# A helical minibinder at a phenylalanine loop of a DUF413 protein

A phenylalanine in a loop near the N-terminus is the landmark of this site on the target, a DUF413 domain-containing protein from Aeromonadales. Its aromatic ring sits among mostly polar neighbours, and a 72-residue minibinder faces the loop with two helices. The structures and outcomes described here all come from computer predictions, not from measurements.

Target sequence: MSFESEKPFNDFQHFARGIRRSGEFSIRESNLLEQCGTAMMELHKGIRKPKDETEEVFLKQLNSAEVITDPYAKVFKKYLQVIQPRHLHRLCSVGSDDDIGDFNSSSSSEDSNID

Starting binder: SRAEDERLVRALLRWARYQVEDMKEDGADGPADVERLRRTVRSLVEQHFPSERKAARYAARVLREVARLLNQ

This is the structural model for those sequences.
Amino acid sequence: MSFESEKPFNDFQHFARGIRRSGEFSIRESNLLEQCGTAMMELHKGIRKPKDETEEVFLKQLNSAEVITDPYAKVFKKYLQVIQPRHLHRLCSVGSDDDIGDFNSSSSSEDSNID
Amino acid sequence: SRAEDERLVRALLRWARYQVEDMKEDGADGPADVERLRRTVRSLVEQHFPSERKAARYAARVLREVARLLNQ
């Protein structure tokens, strides 16, 4: 079986209520991360080598700048993006588009200064 | 460092409290569910604290809180 691990995946540091109740992932994505995320992380960190083609494709797509079509790589890359502090709220329209990105959090910076 | 250890233990305690709340709300707080949570806590502590003595101490602290909340 691909992505076998003895331990369910947990990230209590980034998700105080757990991945399933974070609001960032569907039920399907959460199940996949909980079942496979430990192995995905170990492969990502290089702690273990891919043992079959499924794991090899996962790593190749995860490390590529190309479009990800592999469902494991897609979910894990989403996870990596979500746990970045800046990315967690980037798409909230608090920003920009209201147009205003956090990039220039104030960009108009002005989100609040205006009158 | 000691400050980092305390941050990790506090985050783990917060996570564990939510797990107990969710288990009670879902009615999934039977013996098998509790044992699964205990195993997960021990595993997480072992992953984050390589000192065996420190891991045992922090696991006991978290599991004591879990047991307290399950008896409420």

The phenylalanine is target F12. At the start it is surrounded by binder L8, A11, L12 and W15 from helix 1, and L44 and H48 from helix 2. Farther along helix 1, binder D22 and D26 form salt bridges with target R21. Each mutant is made from, and compared with, the best design so far, called the template. All mutations are in the binder.

## 1. D22A

Binder D22, in helix 1, lies against target R21 and pairs with its charge. With alanine here, predicted affinity rises, and the mutant becomes the template. A22 still touches R21, without the salt bridge. Possibly the ion pair does not repay the cost of stripping water from its charges, or alanine's preference for helices helps.

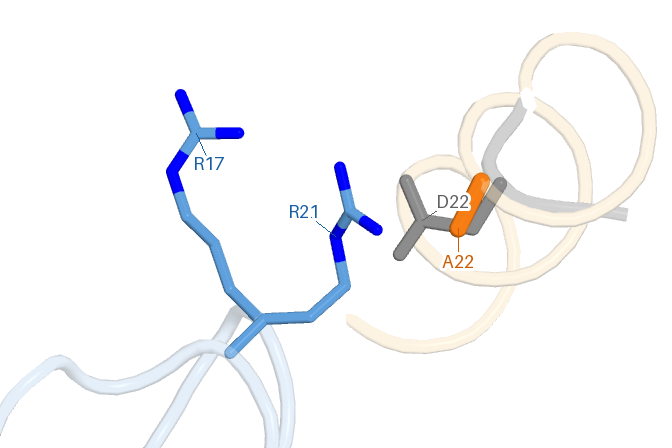
D22A, with the old side chain in gray, the new one in orange, and target R17 and R21 in blue. These views use one predicted model apiece and draw its polar contacts as dashes; the text goes by what most predictions agree on, which may be fewer bonds.

## 2. L8I/Q19E

In the template's helix 1, L8 rests against target Q13, and Q19 hydrogen-bonds to the backbone of target R17. The double mutant is predicted to bind more tightly, and both mutations are carried forward.

The binder shifts on the target. I8 touches both target F12 and Q13, while E19 has no lasting partner. Binder R7 gains a hydrogen bond to the Q13 backbone, and binder A11 reaches target A16. Binder R14 and Y18 lose their packing against A16, Y18 also loses it against target R17, and R14 comes near the like charge of R17. Isoleucine may fit better beside F12, but neither mutation can be credited alone.

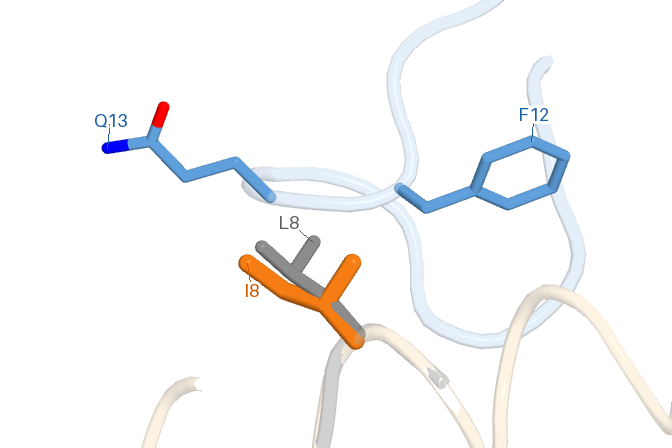
L8I beside target F12 and Q13, with the old binder laid onto the new pose.

## 3. I8E

Glutamate replaces binder I8, which lies against target F12 and Q13. Predicted affinity falls sharply, and I8 stays. No reliable bound arrangement emerges, probably because a carboxylate is costly to bury beside an aromatic ring and replaces little of the lost nonpolar surface.

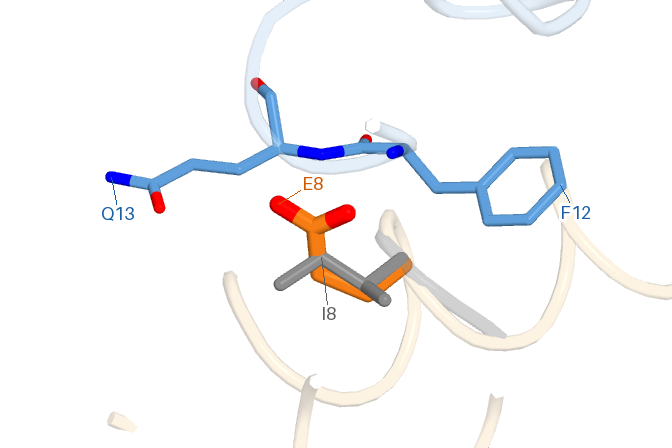
I8E laid onto the template's pose, with target F12 and Q13.

## 4. A11S

Binder A11, in helix 1, touches target F12 and A16, and serine adds a hydroxyl to it. The mutant is predicted to bind more weakly and is set aside. S11 keeps both contacts and hydrogen-bonds to the A16 backbone. Binder L44 also gains contact with target F9 and binder Q47 bonds to the target N10 backbone, while binder R14 stops packing against target R17. The added hydrogen bonds may not make up for placing a polar group beside the ring.

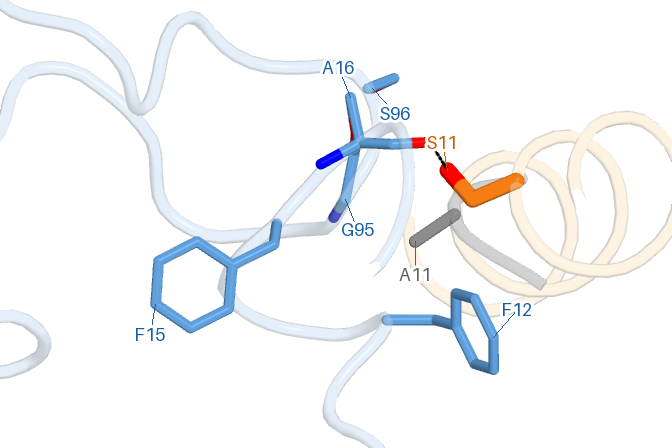
A11S among target F12, F15, A16, G95 and S96.

## 5. L13R

Binder L13, in helix 1, has no consistent contact with the target. With arginine in its place, predicted affinity is essentially unchanged, and the template stands. R13 finds no regular partner either, which suggests that the position lies outside the interface.

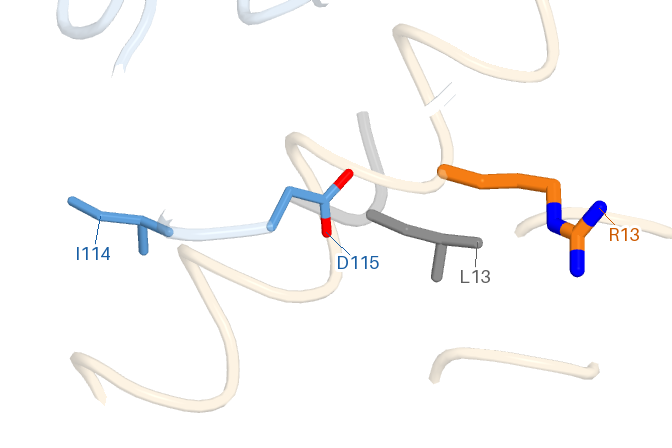
L13R with target I114 and D115.

## 6. H48Q

Binder H48, in helix 2, both packs against target F12 and hydrogen-bonds to its backbone. Glutamine brings a large fall in predicted affinity and is not kept. The mutant cannot be placed on the target with confidence. Glutamine can form hydrogen bonds, but it probably cannot reproduce the way a compact, flat ring combines them with packing.

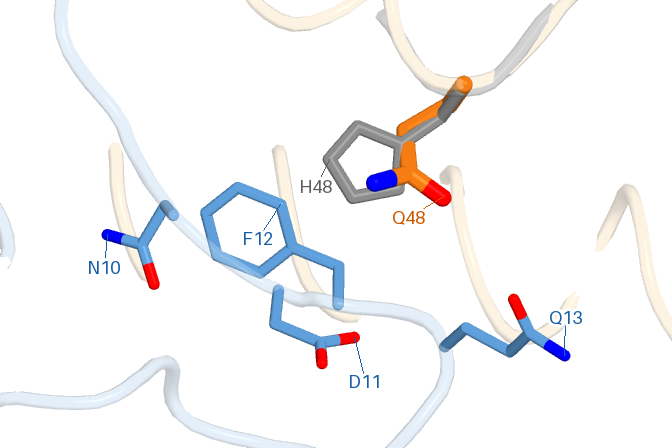
H48Q laid onto the template's pose, with target N10, D11, F12 and Q13.

## 7. R10K/Q47F

Binder R10, in helix 1, has no stable target contact, whereas Q47, in helix 2, hydrogen-bonds to the backbone of target P8. This mutant is predicted to bind far more weakly, so the template remains. No well-defined complex is found. Phenylalanine's side chain cannot make the hydrogen bond, which makes Q47F the likelier cause, although R10K is not tested separately.

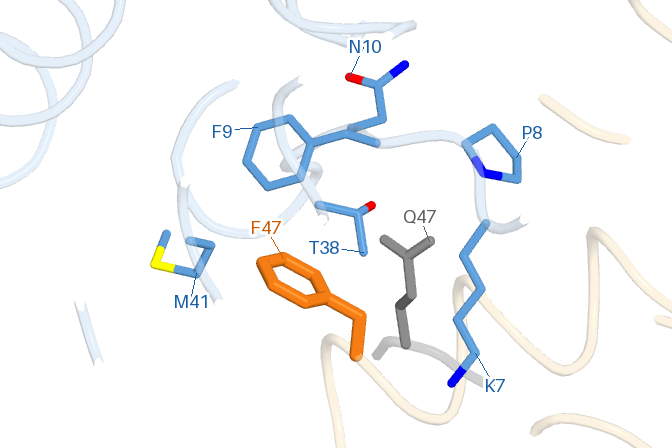
Q47F with target K7, P8, F9, N10, T38 and M41.

## 8. L13A/Y18H

Both positions are in helix 1, where L13 has no regular partner and Y18 leans on target R21. Predicted affinity stays about level, and neither mutation is adopted. H18 preserves the R21 contact. Binder Q47 gains a hydrogen bond to the target N10 backbone, and binder R14 loses its packing against target R17. A smaller ring appears sufficient at position 18.

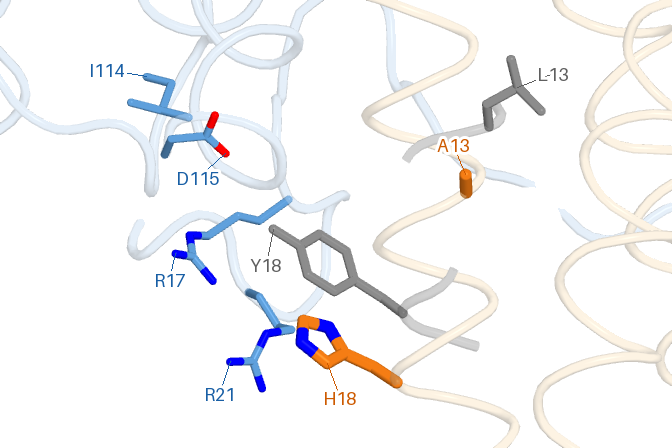
Y18H and L13A with target R17, R21, I114 and D115.

## 9. L13E/H48N

Glutamate replaces the uninvolved binder L13, and asparagine replaces H48, which holds target F12 by packing and a backbone hydrogen bond. Predicted affinity falls steeply, leaving the template as it is. The model gives no dependable placement for the binder. Suspicion rests on H48N, since position 13 has accepted other side chains, but this pair cannot exclude an effect of the new charge.

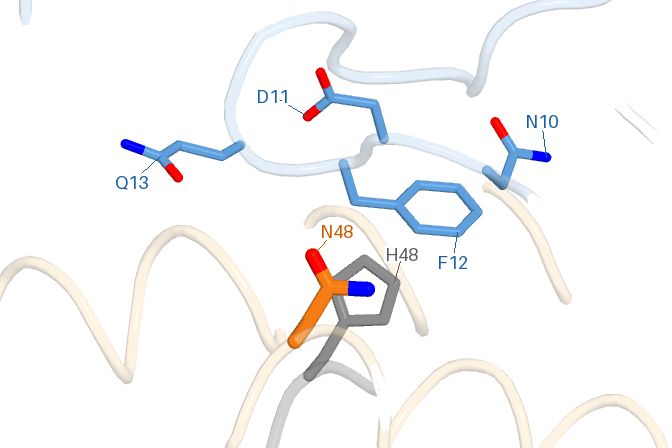
H48N with target N10, D11, F12 and Q13.

## 10. I8W

Tryptophan takes the place of binder I8 against target F12 and Q13. The mutant is predicted to bind much more weakly and is dropped. Its position on the target is uncertain, and the indole may simply be too large. Together with I8E, this suggests that both size and polarity matter here.

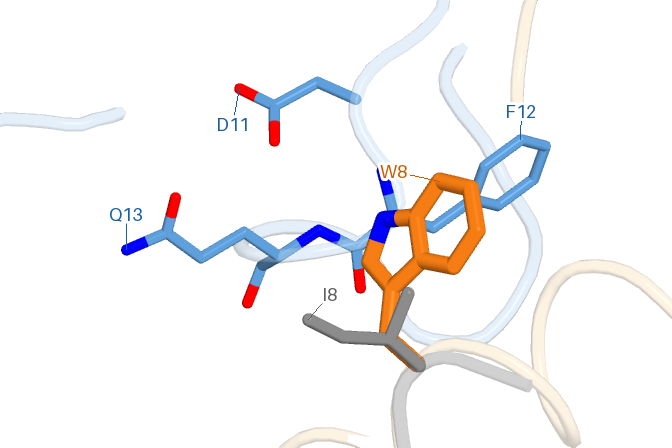
I8W laid onto the template's pose, with target D11, F12 and Q13.

## 11. T40K

Binder T40, in helix 2, touches target P8. On changing it to lysine, predicted affinity falls a long way, and threonine is retained. Yet K40 still touches P8, binder S43 and L44 join it there, and binder Q47 gains a hydrogen bond to the target N10 backbone. The contacts do not explain the loss, a reminder that more contacts need not mean a better interface.

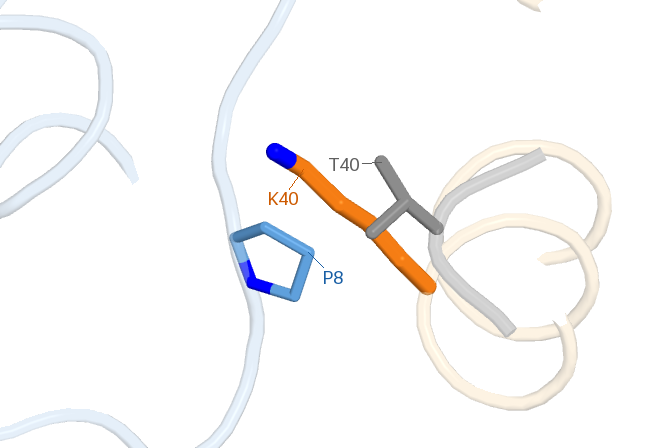
T40K beside target P8.

## 12. L44V/H48Y

In helix 2, L44 lies against target N10 and F12, and H48 engages F12 and its backbone. With valine and tyrosine in their places, the mutant is predicted to bind far more weakly, and the template is unchanged. No convincing complex results. Valine may fall short of the loop, and tyrosine may crowd it or misplace the hydrogen bond. The two effects cannot be separated.

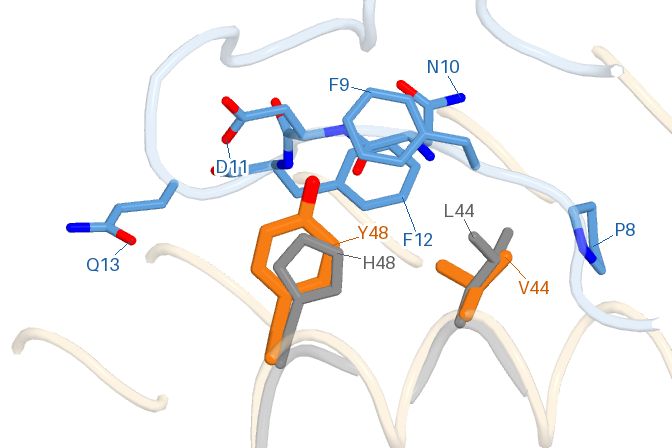
H48Y and L44V laid onto the template's pose, with target P8 through Q13.

## 13. H48N

Asparagine now replaces binder H48, the packing and hydrogen-bonding partner of target F12, with no other mutation. Predicted affinity falls heavily, and histidine stays. The binder has no clear docking position, so H48N alone is enough to produce a loss like that of mutant 9. Neither amide side chain stands in for histidine, which suggests that the ring's shape matters along with its polarity.

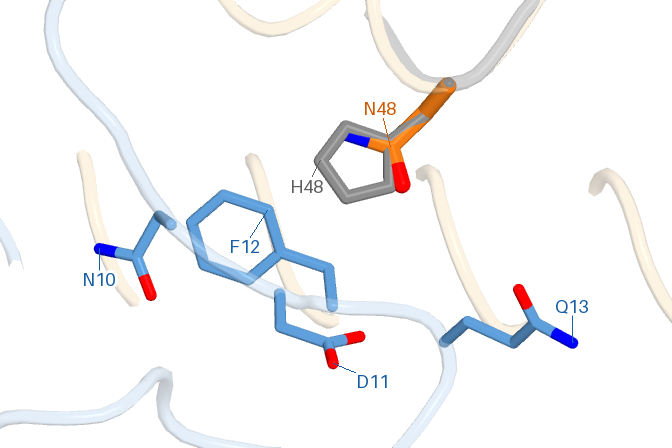
H48N laid onto the template's pose, with target N10, D11, F12 and Q13.

## 14. L12M

Binder L12, in helix 1, sits against target F12. The methionine mutant is predicted to bind more tightly and becomes the template. M12 keeps the F12 contact, while binder S43 and L44 in helix 2 now reach target P8. The flexible, unbranched side chain may adapt to the ring in a way that lets the other helix settle against the loop.

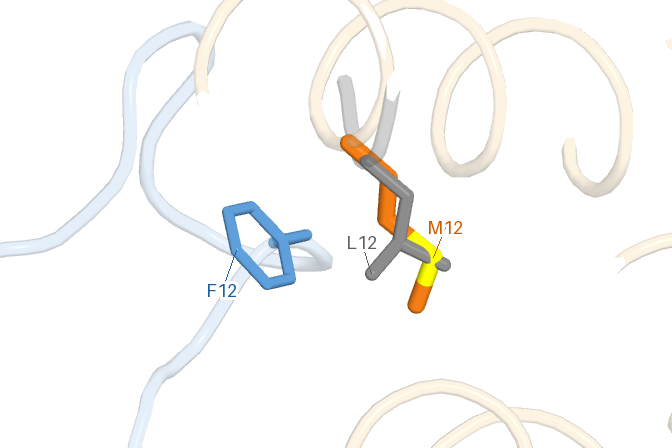
L12M beside target F12.

## 15. A22D/H48N

Aspartate returns at binder position 22, where alanine now has no persistent target contact, and asparagine replaces H48 at target F12. Predicted affinity falls greatly, and neither mutation is kept. The binder shifts, N48 only grazes target F12 and Q13, and D22 does not recover its salt bridge. Given mutant 13, the loss of histidine is the probable cause.

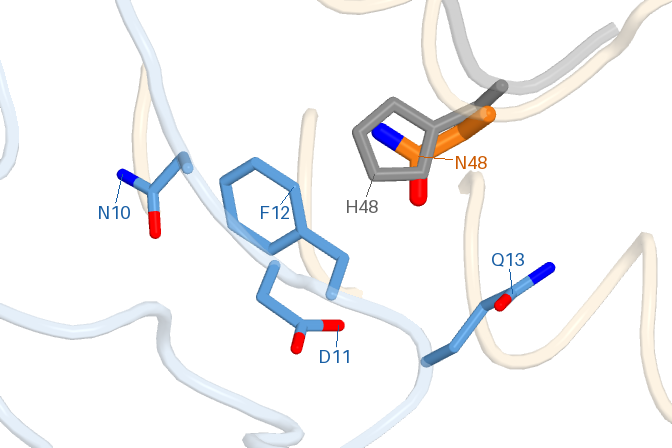
H48N shown with target N10, D11, F12 and Q13.

## 16. I8F/R10G

In helix 1, I8 contacts target F12 and Q13, while R10 has no fixed partner. The mutant is predicted to bind much more weakly, so the template holds. No trustworthy binding geometry is obtained. Phenylalanine may be too bulky, as tryptophan seems to be, and glycine may loosen the helix. Either or both could be responsible.

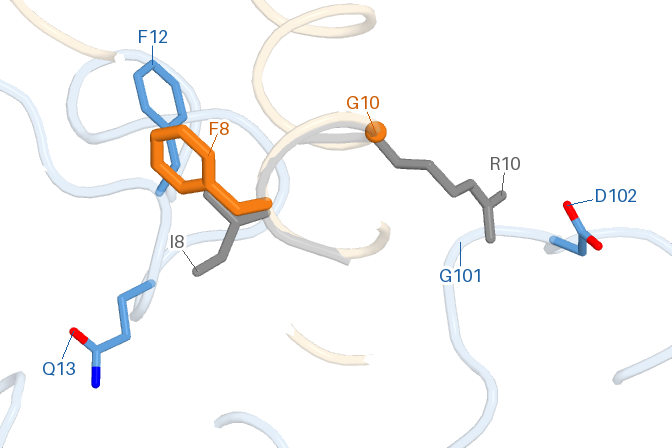
I8F and R10G laid onto the template's pose, with target F12, Q13, G101 and D102.

## 17. Q47V

Valine replaces binder Q47, which reaches from helix 2 to hydrogen-bond with the target P8 backbone. There is a large fall in predicted affinity, and glutamine remains. The binder's placement becomes unreliable. Like phenylalanine in mutant 7, valine has no side-chain hydrogen-bond donor, so both results fit an important role for that bond.

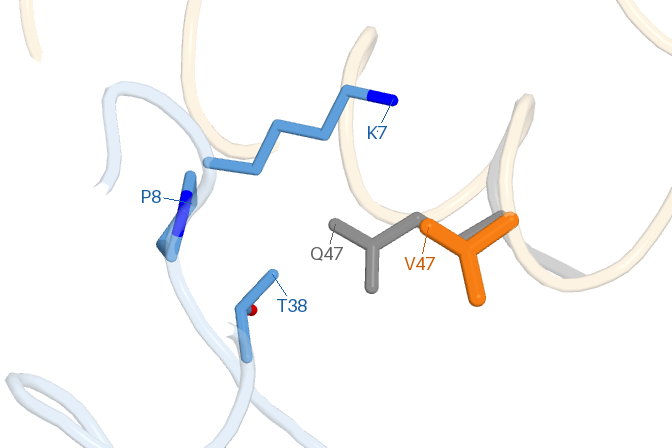
Q47V laid onto the template's pose, with target K7, P8 and T38.

## The resulting design

The best design is mutant 14, which carries L8I/L12M/Q19E/D22A. It is predicted to bind far more tightly than the starting binder, and its interface is modelled with confidence.

Final binder: SRAEDERIVRAMLRWARYEVEAMKEDGADGPADVERLRRTVRSLVEQHFPSERKAARYAARVLREVARLLNQ

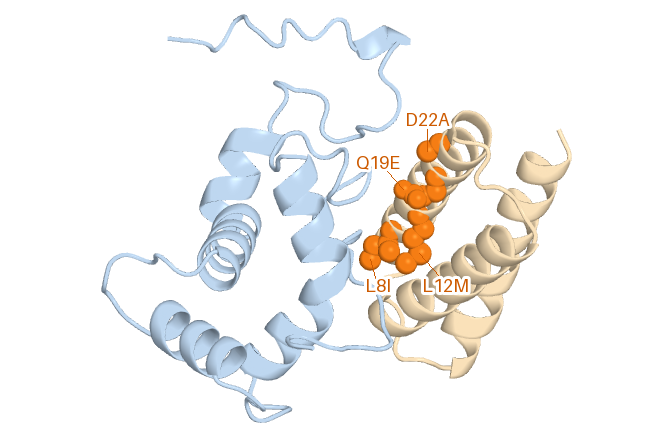
The whole final complex, with the target in pale blue, the binder in pale orange, and the side chains that differ from the start as orange spheres.

## What this target wants from a binder

The predictions favor a close, mostly nonpolar enclosure for target F12, built from binder I8, A11, M12, W15, L44 and H48. Position 8 appears to need a medium-sized aliphatic side chain, position 11 prefers alanine to serine, and position 12 prefers methionine to leucine. W15 and L44 are never varied alone, so their roles are inferred mainly from their contacts.

They also favor hydrogen bonds to the loop's backbone, above all from histidine at binder position 48 to target F12 and from glutamine at 47 to target P8. Every mutant that replaces either is predicted to bind far more weakly. Binder R7 and R14 add bonds to the backbone of target Q13 and A16, while binder T40, S43 and L44 cover P8.

The periphery seems more permissive. Binder position 13 accepts arginine, histidine can take the place of Y18 beside target R21 when paired with L13A, and position 22 needs no salt bridge. The changes to avoid, on these predictions, are a negative charge or a bulky ring at binder position 8, serine at 11, lysine at 40, a nonpolar side chain at 47, and loss of the histidine at 48.